Q: The target is an AraC family transcriptional regulator from Klebsiella: MEQHAGDFSVTVRDVRQLTQTESDLLTLLWVLEGSVNLAVAEGASQPLAADGLAIVNRNRRWSLRSAGANAVMILTLSASWLARLDNAFFAVDYQITPRTRDADDGLRRLMRQLLVSGLVNHPGHYRLEANRWLSEIALLLATRFSQPIASTPRRDTEKMEPENSQRGGADRG

The starting minibinder is: DEIEEFIIRINNFDRTTIEISRRILIKILKRFLKHDDTSDDEQDDRFKEKFKKIIDRIEKKEKKEKR

Predicted starting complex, target first:
């Protein structure tokens, strides 16, 4: 058994500026209040509005910043733990896209369960509950949020881009 | 009312850290309770109890600090 590094962490914070270096963690971000701007690796800064979700894959630098009050849930998942659950888990990337919209609420629901379970201060089966929710999150990611790593031609349907806001104003016309 | 950051760490295994004001946390928890997106099963009752316990704990800590 090699889950030495811990399985996960949950942080909820008001983010003014947060920069993270590359790490072996899969990171899920959920904007609970306010809004923030997310930049991943050398990509453009993209807004995450209230309730916005994002996934940052392993080994990417990323940053959040905001000018206003906010609250962001930051869930980090250990690569060693996830690979133990499914040794092919990291053969793909994971991403929130317009195509995942019908599953986004399911992911929020599981993340909420994990957060609330961690906040209850009484004896019980917390480790079992956390493992349940983490396993369900991992399964949902694998079945609904996976992105095949295509070597070249997949350029216009990935990651949340400004097109999402253009899409919101579809037709502009 | 004063807005203060505080950290809630439940235990070593869950590594849950809260670094937002108490007021914002209560707002978030009350929104979770009202949104009712799990109202169609027994999960809803467990949610409500967990939320109430958390709010009660926050209120007890607030009372100790105001003294």
């Amino acid at each position: 058994m090699e889950q030495h590094a811990g399985d996960f962490s949950v942080t909820v914070r008001d983010v003014r500026q947060l920069t993270q270096t590359e790490s072996d963690l899969l990171t899920l971000l959920w904007v609970l209040e306010g809004s923030v701007n997310l930049a991943v690796a050398e990509g453009a800064s993209q807004p995450l509005a209230a309730d916005g979700l994002a996934i940052v894959n392993r080994n990417r630098r990323w940053s959040l910043r905001s000018a206003g009050a906010n609250a962001v849930m930051i869930l980090t998942l250990s690569a060693s733990w996830l690979a133990r659950l499914d040794n092919a888990f990291f053969a793909v990337d994971y991403q929130i896209t317009p195509r995942t919209r019908d599953a986004d609420d399911g992911l929020r629901r599981l993340m909420r369960q994990l957060l609330v379970s961690g906040l209850v201060n009484h004896p019980g089966h917390y480790r079992l509950e956390a493992n349940r929710w983490l396993s369900e999150i991992a399964l949902l990611l694998a079945t609904r949020f996976s992105q095949p790593i295509a070597s070249t031609p997949r350029r216009d349907t990935e990651k949340m881009e400004p097109e999402n806001s253009q899409r919101g104003g579809a037709d502009r016309g | 009312d004063e807005i203060e950051e505080f950290i809630i760490r439940i235990n070593n295994f869950d590594r849950t850290t809260i670094e937002i004001s108490r007021r914002i946390l209560i707002k978030i928890l009350k929104r979770f309770l009202k949104h009712d997106d799990t109202s169609d099963d027994e999960q809803d009752d467990r949610f409500k109890e967990k939320f109430k316990k958390i709010i009660d704990r926050i209120e007890k800590k607030e009372k100790k600090e105001k003294r």

A: All structures and binding effects here are computational predictions, with no experimental measurements behind them.

Q: The first trial is D14→A, on the binder's second strand, where the aspartate rests against target Y126. What happens?

A: Predicted binding is essentially unchanged, so the starting design remains the template, the best design so far. Alanine only grazes target F8 and Y126, while binder E19 gains a salt bridge to target R13. The aspartate seems dispensable.

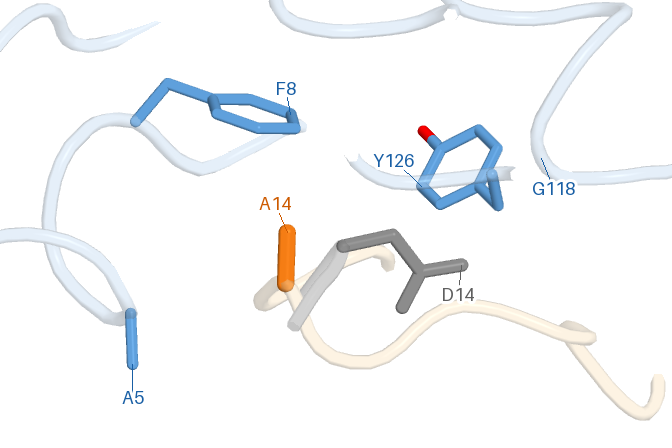
D14→A near target A5, F8, G118 and Y126, with the old side chain gray, the new one orange and target residues blue. In every panel, a dashed line is a polar contact in that particular model; the discussion ignores those that don't recur across predictions.

Q: Next come I8→V and R31→I. On the first strand, I8 brushes target L119. On the first helix, R31 hydrogen-bonds to the backbone of target L32 and forms a salt bridge with target E33.

A: Predicted binding is greatly reduced, and no reliable placement emerges. Isoleucine can make neither of arginine's polar interactions, a plausible cause, though this trial cannot separate the mutations.

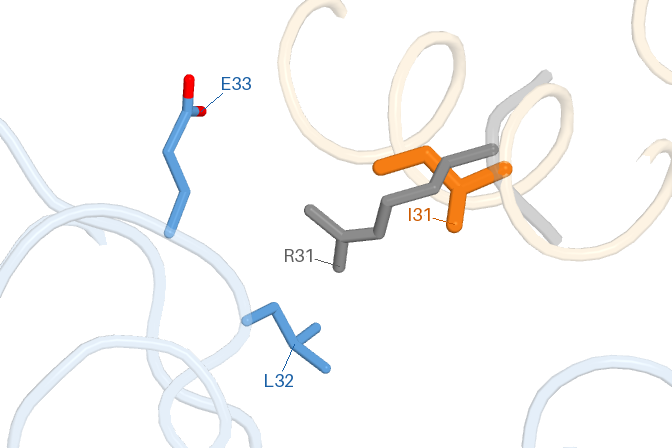
R31→I beside target L32 and E33.

Q: What about K50→I with F51→K? These second-helix residues lie against target V120 and V116, respectively.

A: The pair is inferior by the score, and its docking is uncertain. Putting a charge against hydrophobic V116 may be costly, but either mutation could be responsible.

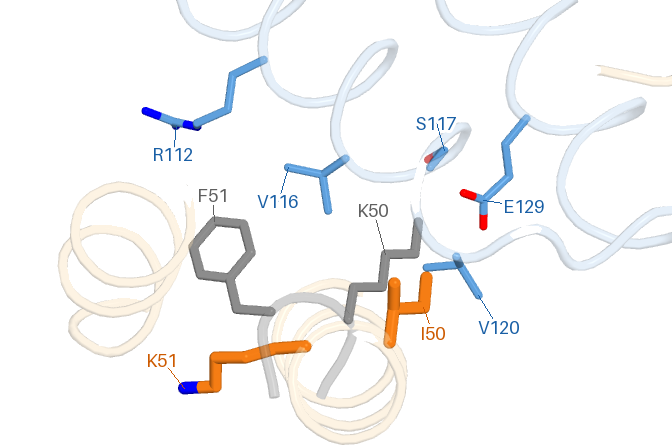
K50→I and F51→K with target R112, V116, S117, V120 and E129.

Q: And T17→Q with I20→M, on the second strand? T17 makes backbone hydrogen bonds with target V10 and V12, while I20 sits against target V12, R13, D14 and A71.

A: Predicted binding is sharply reduced, with no dependable model of the complex. Both mutations replace β-branched residues, which favor strands, with longer, flexible ones. That may loosen the pairing with the target's strand.

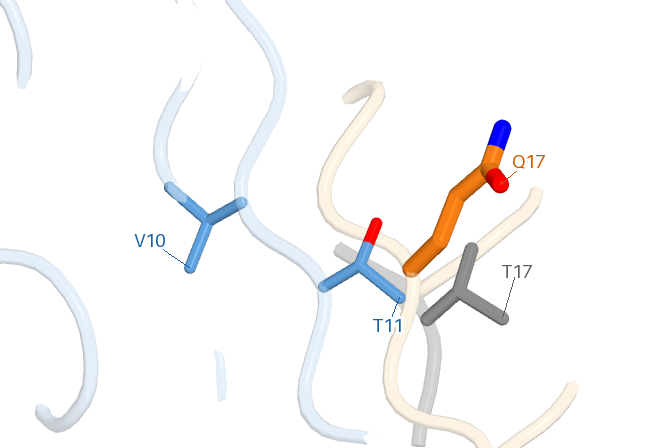
T17→Q beside target V10 and T11.

Q: Now take E19→K with R31→M. E19 pairs through its backbone with target V12 and D14 and touches target R13; R31 holds target L32 and E33.

A: This variant is far inferior by the score and has no convincing position on the target. Methionine lacks arginine's charge and hydrogen-bond donors, although placing lysine near target R13 could also hurt.

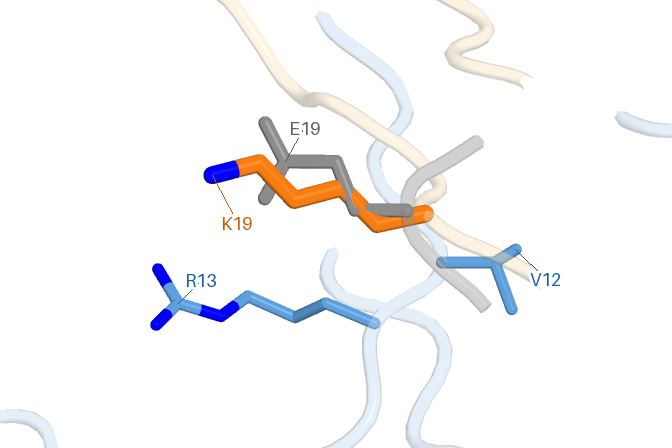
E19→K near target V12 and R13, with the variant laid onto the earlier design's pose.

Q: What if I8→V and E19→K go together? The old residues still graze target L119 and lie along target V12 to D14, respectively.

A: Predicted binding is improved, and this becomes the template. V8 meets target G118 and Y126, and K19 keeps the backbone bond to target V12. Binder F6 reaches target L119, while binder I10 trades target G118 for F8 and R127. The first strand may be better seated, though neither mutation can be credited alone. Their success together points to losing R31 as the likely problem in their earlier pairings.

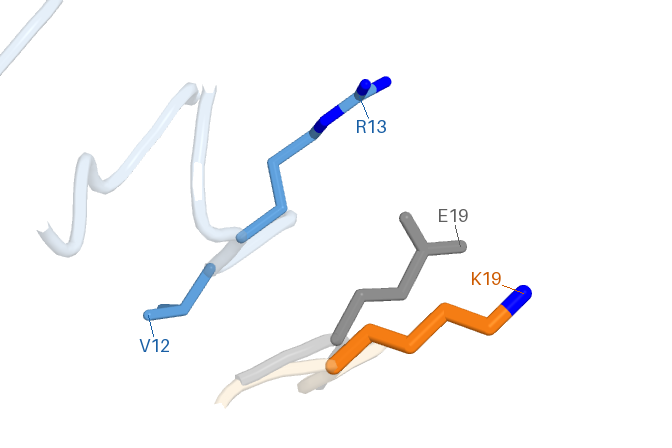
E19→K beside target V12 and R13.

Q: How does T17→P fare, where the threonine's backbone bonds to target V10 and V12?

A: Predicted binding is greatly reduced, and the binder cannot be placed reliably. Proline has no amide hydrogen to donate and restricts the backbone, which probably disrupts strand pairing.

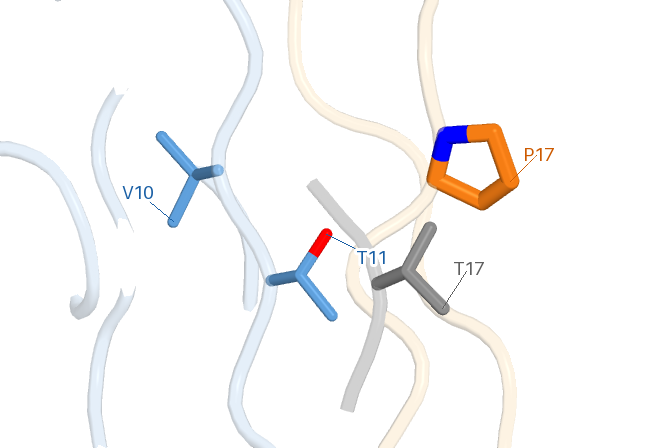
T17→P beside target V10 and T11.

Q: H35→D alters a binder loop residue that only skims target R112. What follows?

A: It is far inferior by the score, with no trustworthy docking. The contacts do not explain this: the histidine contributes little visibly, and aspartate might have been expected to suit an arginine.

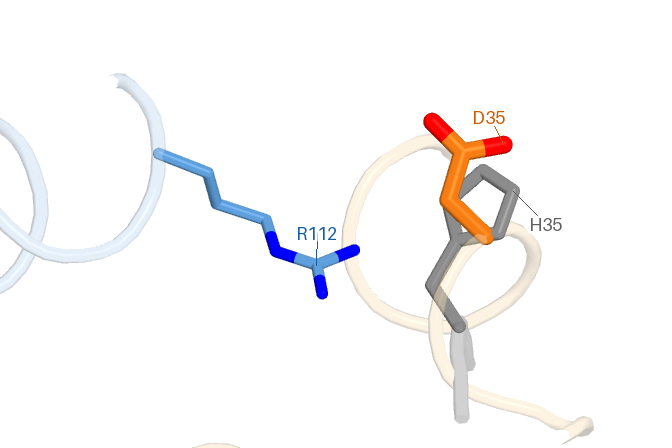
H35→D near target R112.

Q: What about F51→L, where the ring lies against target V116?

A: The leucine version is superior by the score and becomes the template. L51 only brushes V116, but the binder shifts. Its T16, K19 and L29 gain contacts with target G118, R13 and L119, respectively, while its F6 and I10 lose their recent gains. A smaller hydrophobic side chain may let the whole binder settle better.

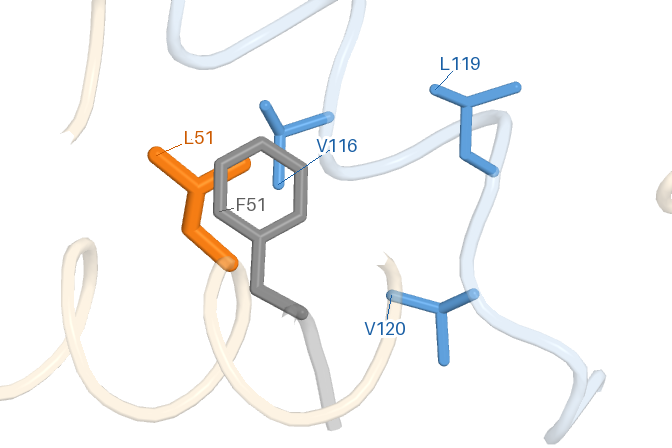
F51→L with target V116, L119 and V120.

Q: Next are I10→W and K27→E. On the first strand, I10 touches target G118; on the first helix, K27 forms a salt bridge with target E33.

A: Predicted binding is about unchanged, so the template stays. Tryptophan covers target G118, P123 and Y126, and binder D14 gains hydrogen bonds to the target backbone. However, E27 now puts a negative charge beside E33, and binder D14 does likewise near target D7. Gains and penalties may cancel.

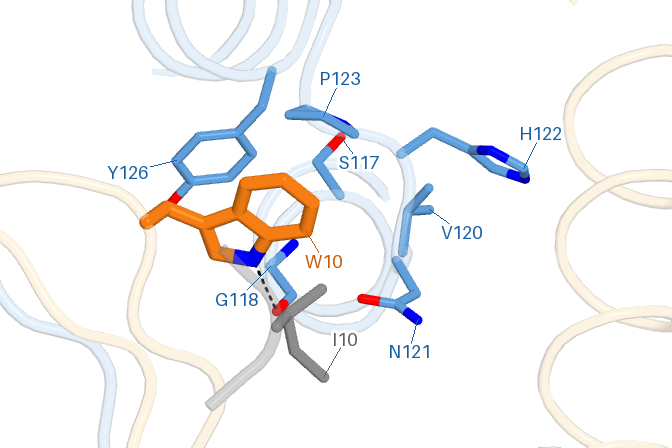
I10→W near target G118, P123 and Y126, with the old binder laid onto the new pose.

Q: And R15→G with T17→P? R15 touches target F8, pairs with target V10 and sits near the like-charged target R127. T17 pairs with target V10 and V12.

A: Predicted binding is reduced. The binder shifts, G15 makes no lasting contact, and P17 has a backbone hydrogen bond to target T11 in place of the former pairing. Both residues tend to destabilize strands, so either may contribute.

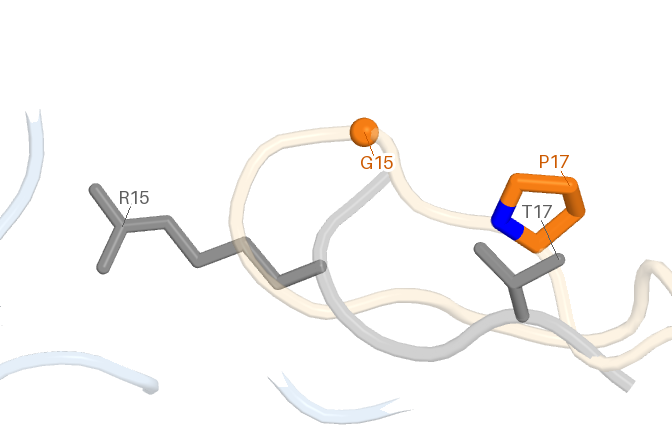
R15→G and T17→P, with the old binder laid onto the new pose and no target residue close enough to draw.

Q: Consider I20→Q with F32→L. I20 sits against target V12, R13, D14 and A71, and F32, on the first helix, against target W30, L32, R112 and L115.

A: Predicted binding is heavily reduced, leaving no credible arrangement. One hydrophobic contact turns polar and another shrinks, so lost packing is a likely cause, though the shares are unknown.

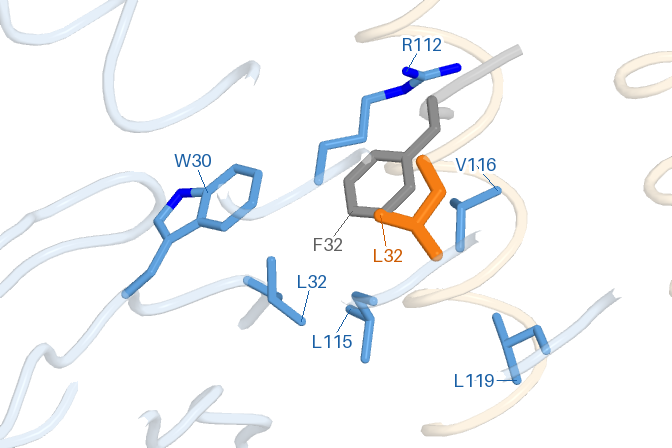
F32→L among target W30, L32, R112, L115, V116 and L119.

Q: What about D14→G with F47→N? Binder D14 has no consistent contact by now, while F47, on the second helix, lies against target R112, Q113 and V116.

A: The pair is superior by the score and is carried forward as the template. The binder shifts, and N47 hydrogen-bonds to target S117 and E129 while touching V120. G14 grazes target A5 and F8, and binder R15 gains backbone pairing with F8. Asparagine may suit this partly polar surface and glycine may let the strand adjust, but their effects are not separated.

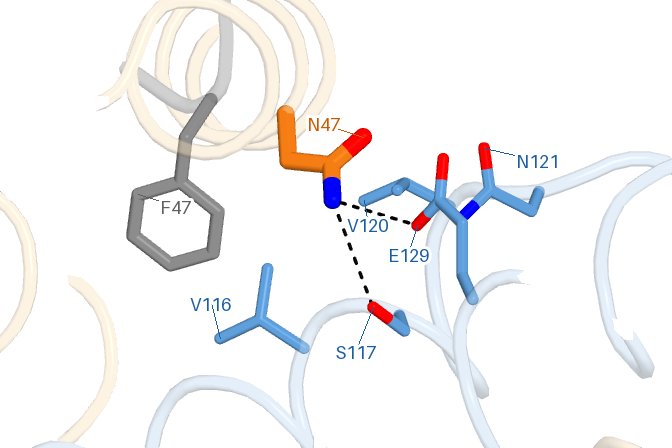
F47→N with target V116, S117, V120, N121 and E129, the old binder laid onto the new pose.

Q: Now R9→E with R15→G. R9, on the first strand, touches target Y126. R15 hydrogen-bonds to target Q3 and pairs with target F8 and V10.

A: Predicted binding is roughly unchanged, and neither mutation is kept. E9 has no stable contact, and G15 retains only the bond to V10. New packing, of binder V8 against target N121 and Y126 and binder I18 against target L115, may compensate. Neither arginine appears essential.

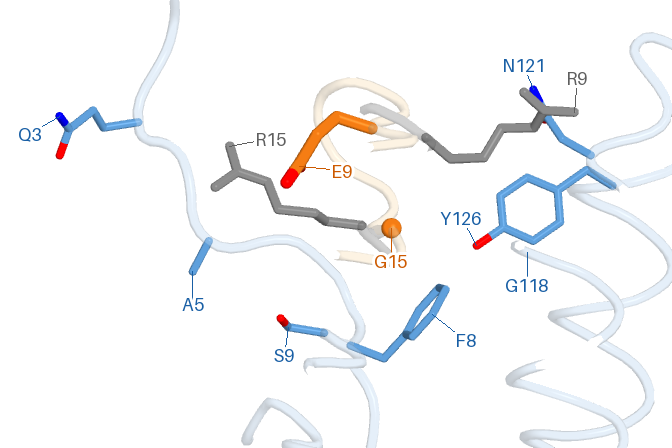
R15→G and R9→E near target Q3, F8, S9 and Y126.

Q: How about I10→V with T16→I? I10 currently has no persistent contact, and T16, on the second strand, touches target V10.

A: Predicted binding is improved, making this the template. Binder V10 meets target Y126 and R127, while I16 nestles against target V10, L115, G118 and Y126. Binder I18 also reaches L115, though a few contacts along the strand are lost. Isoleucine keeps threonine's branching and adds nonpolar surface, which plausibly fills this hydrophobic patch, but the credit belongs to the pair.

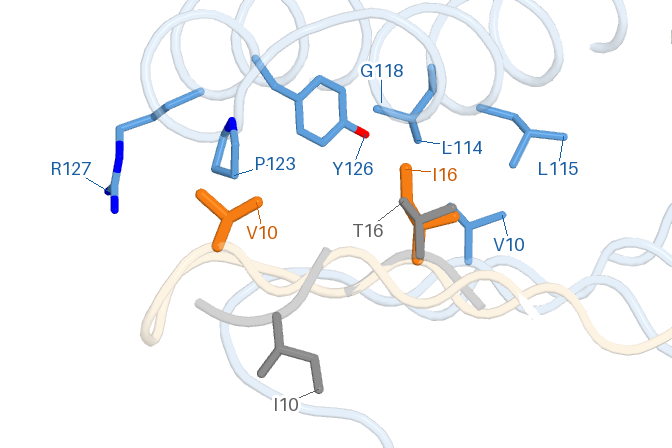
T16→I and I10→V among target V10, L115, G118, Y126 and R127.

Q: Next are K27→R and K50→R. K27 forms a salt bridge with target E33; K50 touches target V120 and hydrogen-bonds to target N121.

A: The variant is inferior by the score. The arginines preserve those interactions, although packing on E33 by binder residues 24 and 27 is lost. The contacts offer no clear explanation.

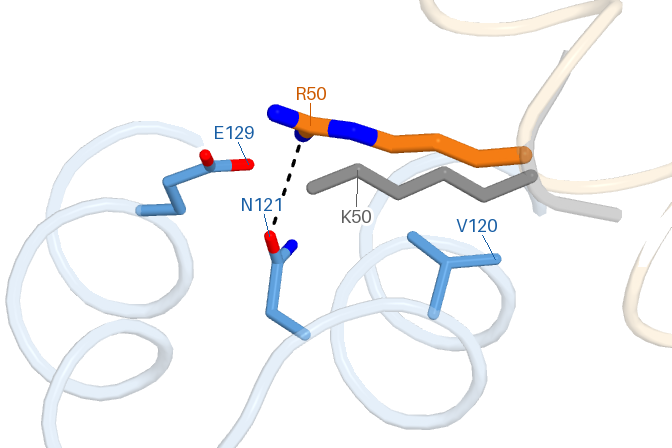
K50→R near target V120, N121 and E129.

Q: And K27→R alone, at that salt bridge to target E33?

A: Predicted binding is effectively unchanged, and the template stands. The bridge persists, so either positive residue seems to serve. This suggests that K50→R, alone or in combination, caused the preceding drop.

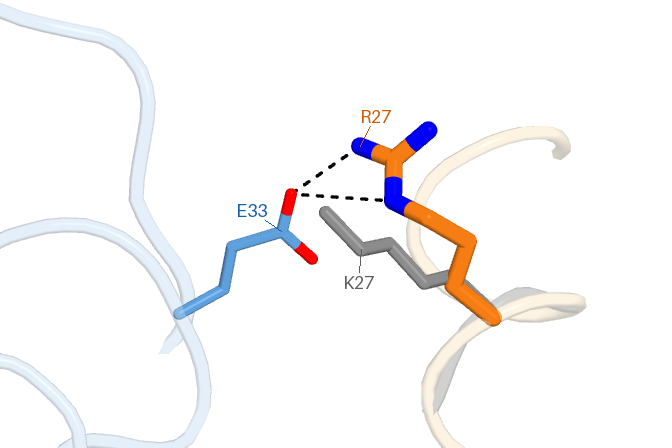
K27→R beside target E33.

Q: What does T17→P do on this template, where T17 still pairs with target V10 and V12?

A: Predicted binding is greatly reduced. P17 keeps a backbone bond with target V12 and engages T11, but the bond to target V10 disappears, as does binder F13's pairing with target D7 and F8. Proline's disruption seems to spread along the strand.

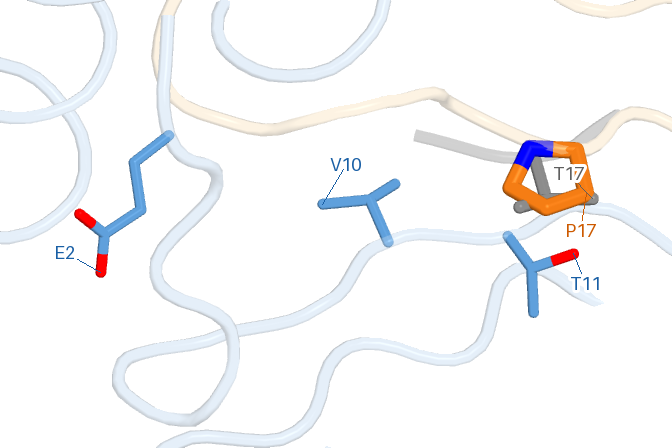
T17→P with target E2, V10 and T11.

Q: Which design is best overall?

A: The one carrying I8→V, I10→V, D14→G, T16→I, E19→K, F47→N and F51→L. It is far superior to the start by the score, with a confidently predicted interface: DEIEEFIVRVNNFGRITIKISRRILIKILKRFLKHDDTSDDEQDDRNKEKLKKIIDRIEKKEKKEKR

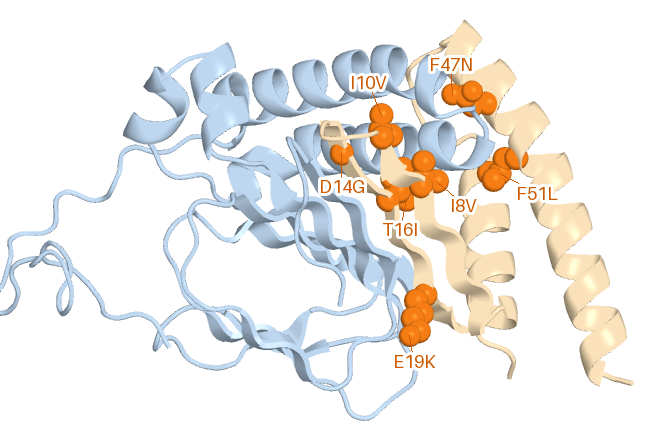
The final complex, with the target pale blue, the binder pale orange and side chains that differ from the start as orange spheres.

Q: What does this target want from a binder?

A: The predictions favor a strand whose backbone, at binder positions 13, 15, 17 and 19, pairs with the target from D7 to V12. Hydrophobic side chains support it: binder F13 against target A130 and L134, and branched residues at 10, 16, 18 and 20 against the target's strand and its L115, L119 and Y126.

On the binder's first helix, they favor R31 at the backbone of target L32, F32 against target W30 and L32, and lysine or arginine at 27 facing target E33. On the second, they favor polar N47 near target N121 and E129, lysine at 50, and aliphatic L51 and I54 over target V116, L119 and V120.

Proline at binder position 17 and aspartate at 35 are the clearest things to avoid. Evidence from paired mutations also argues against hydrophobic replacements for R31 and arginine at 50, and more tentatively against replacing I20 or putting a charge at 51.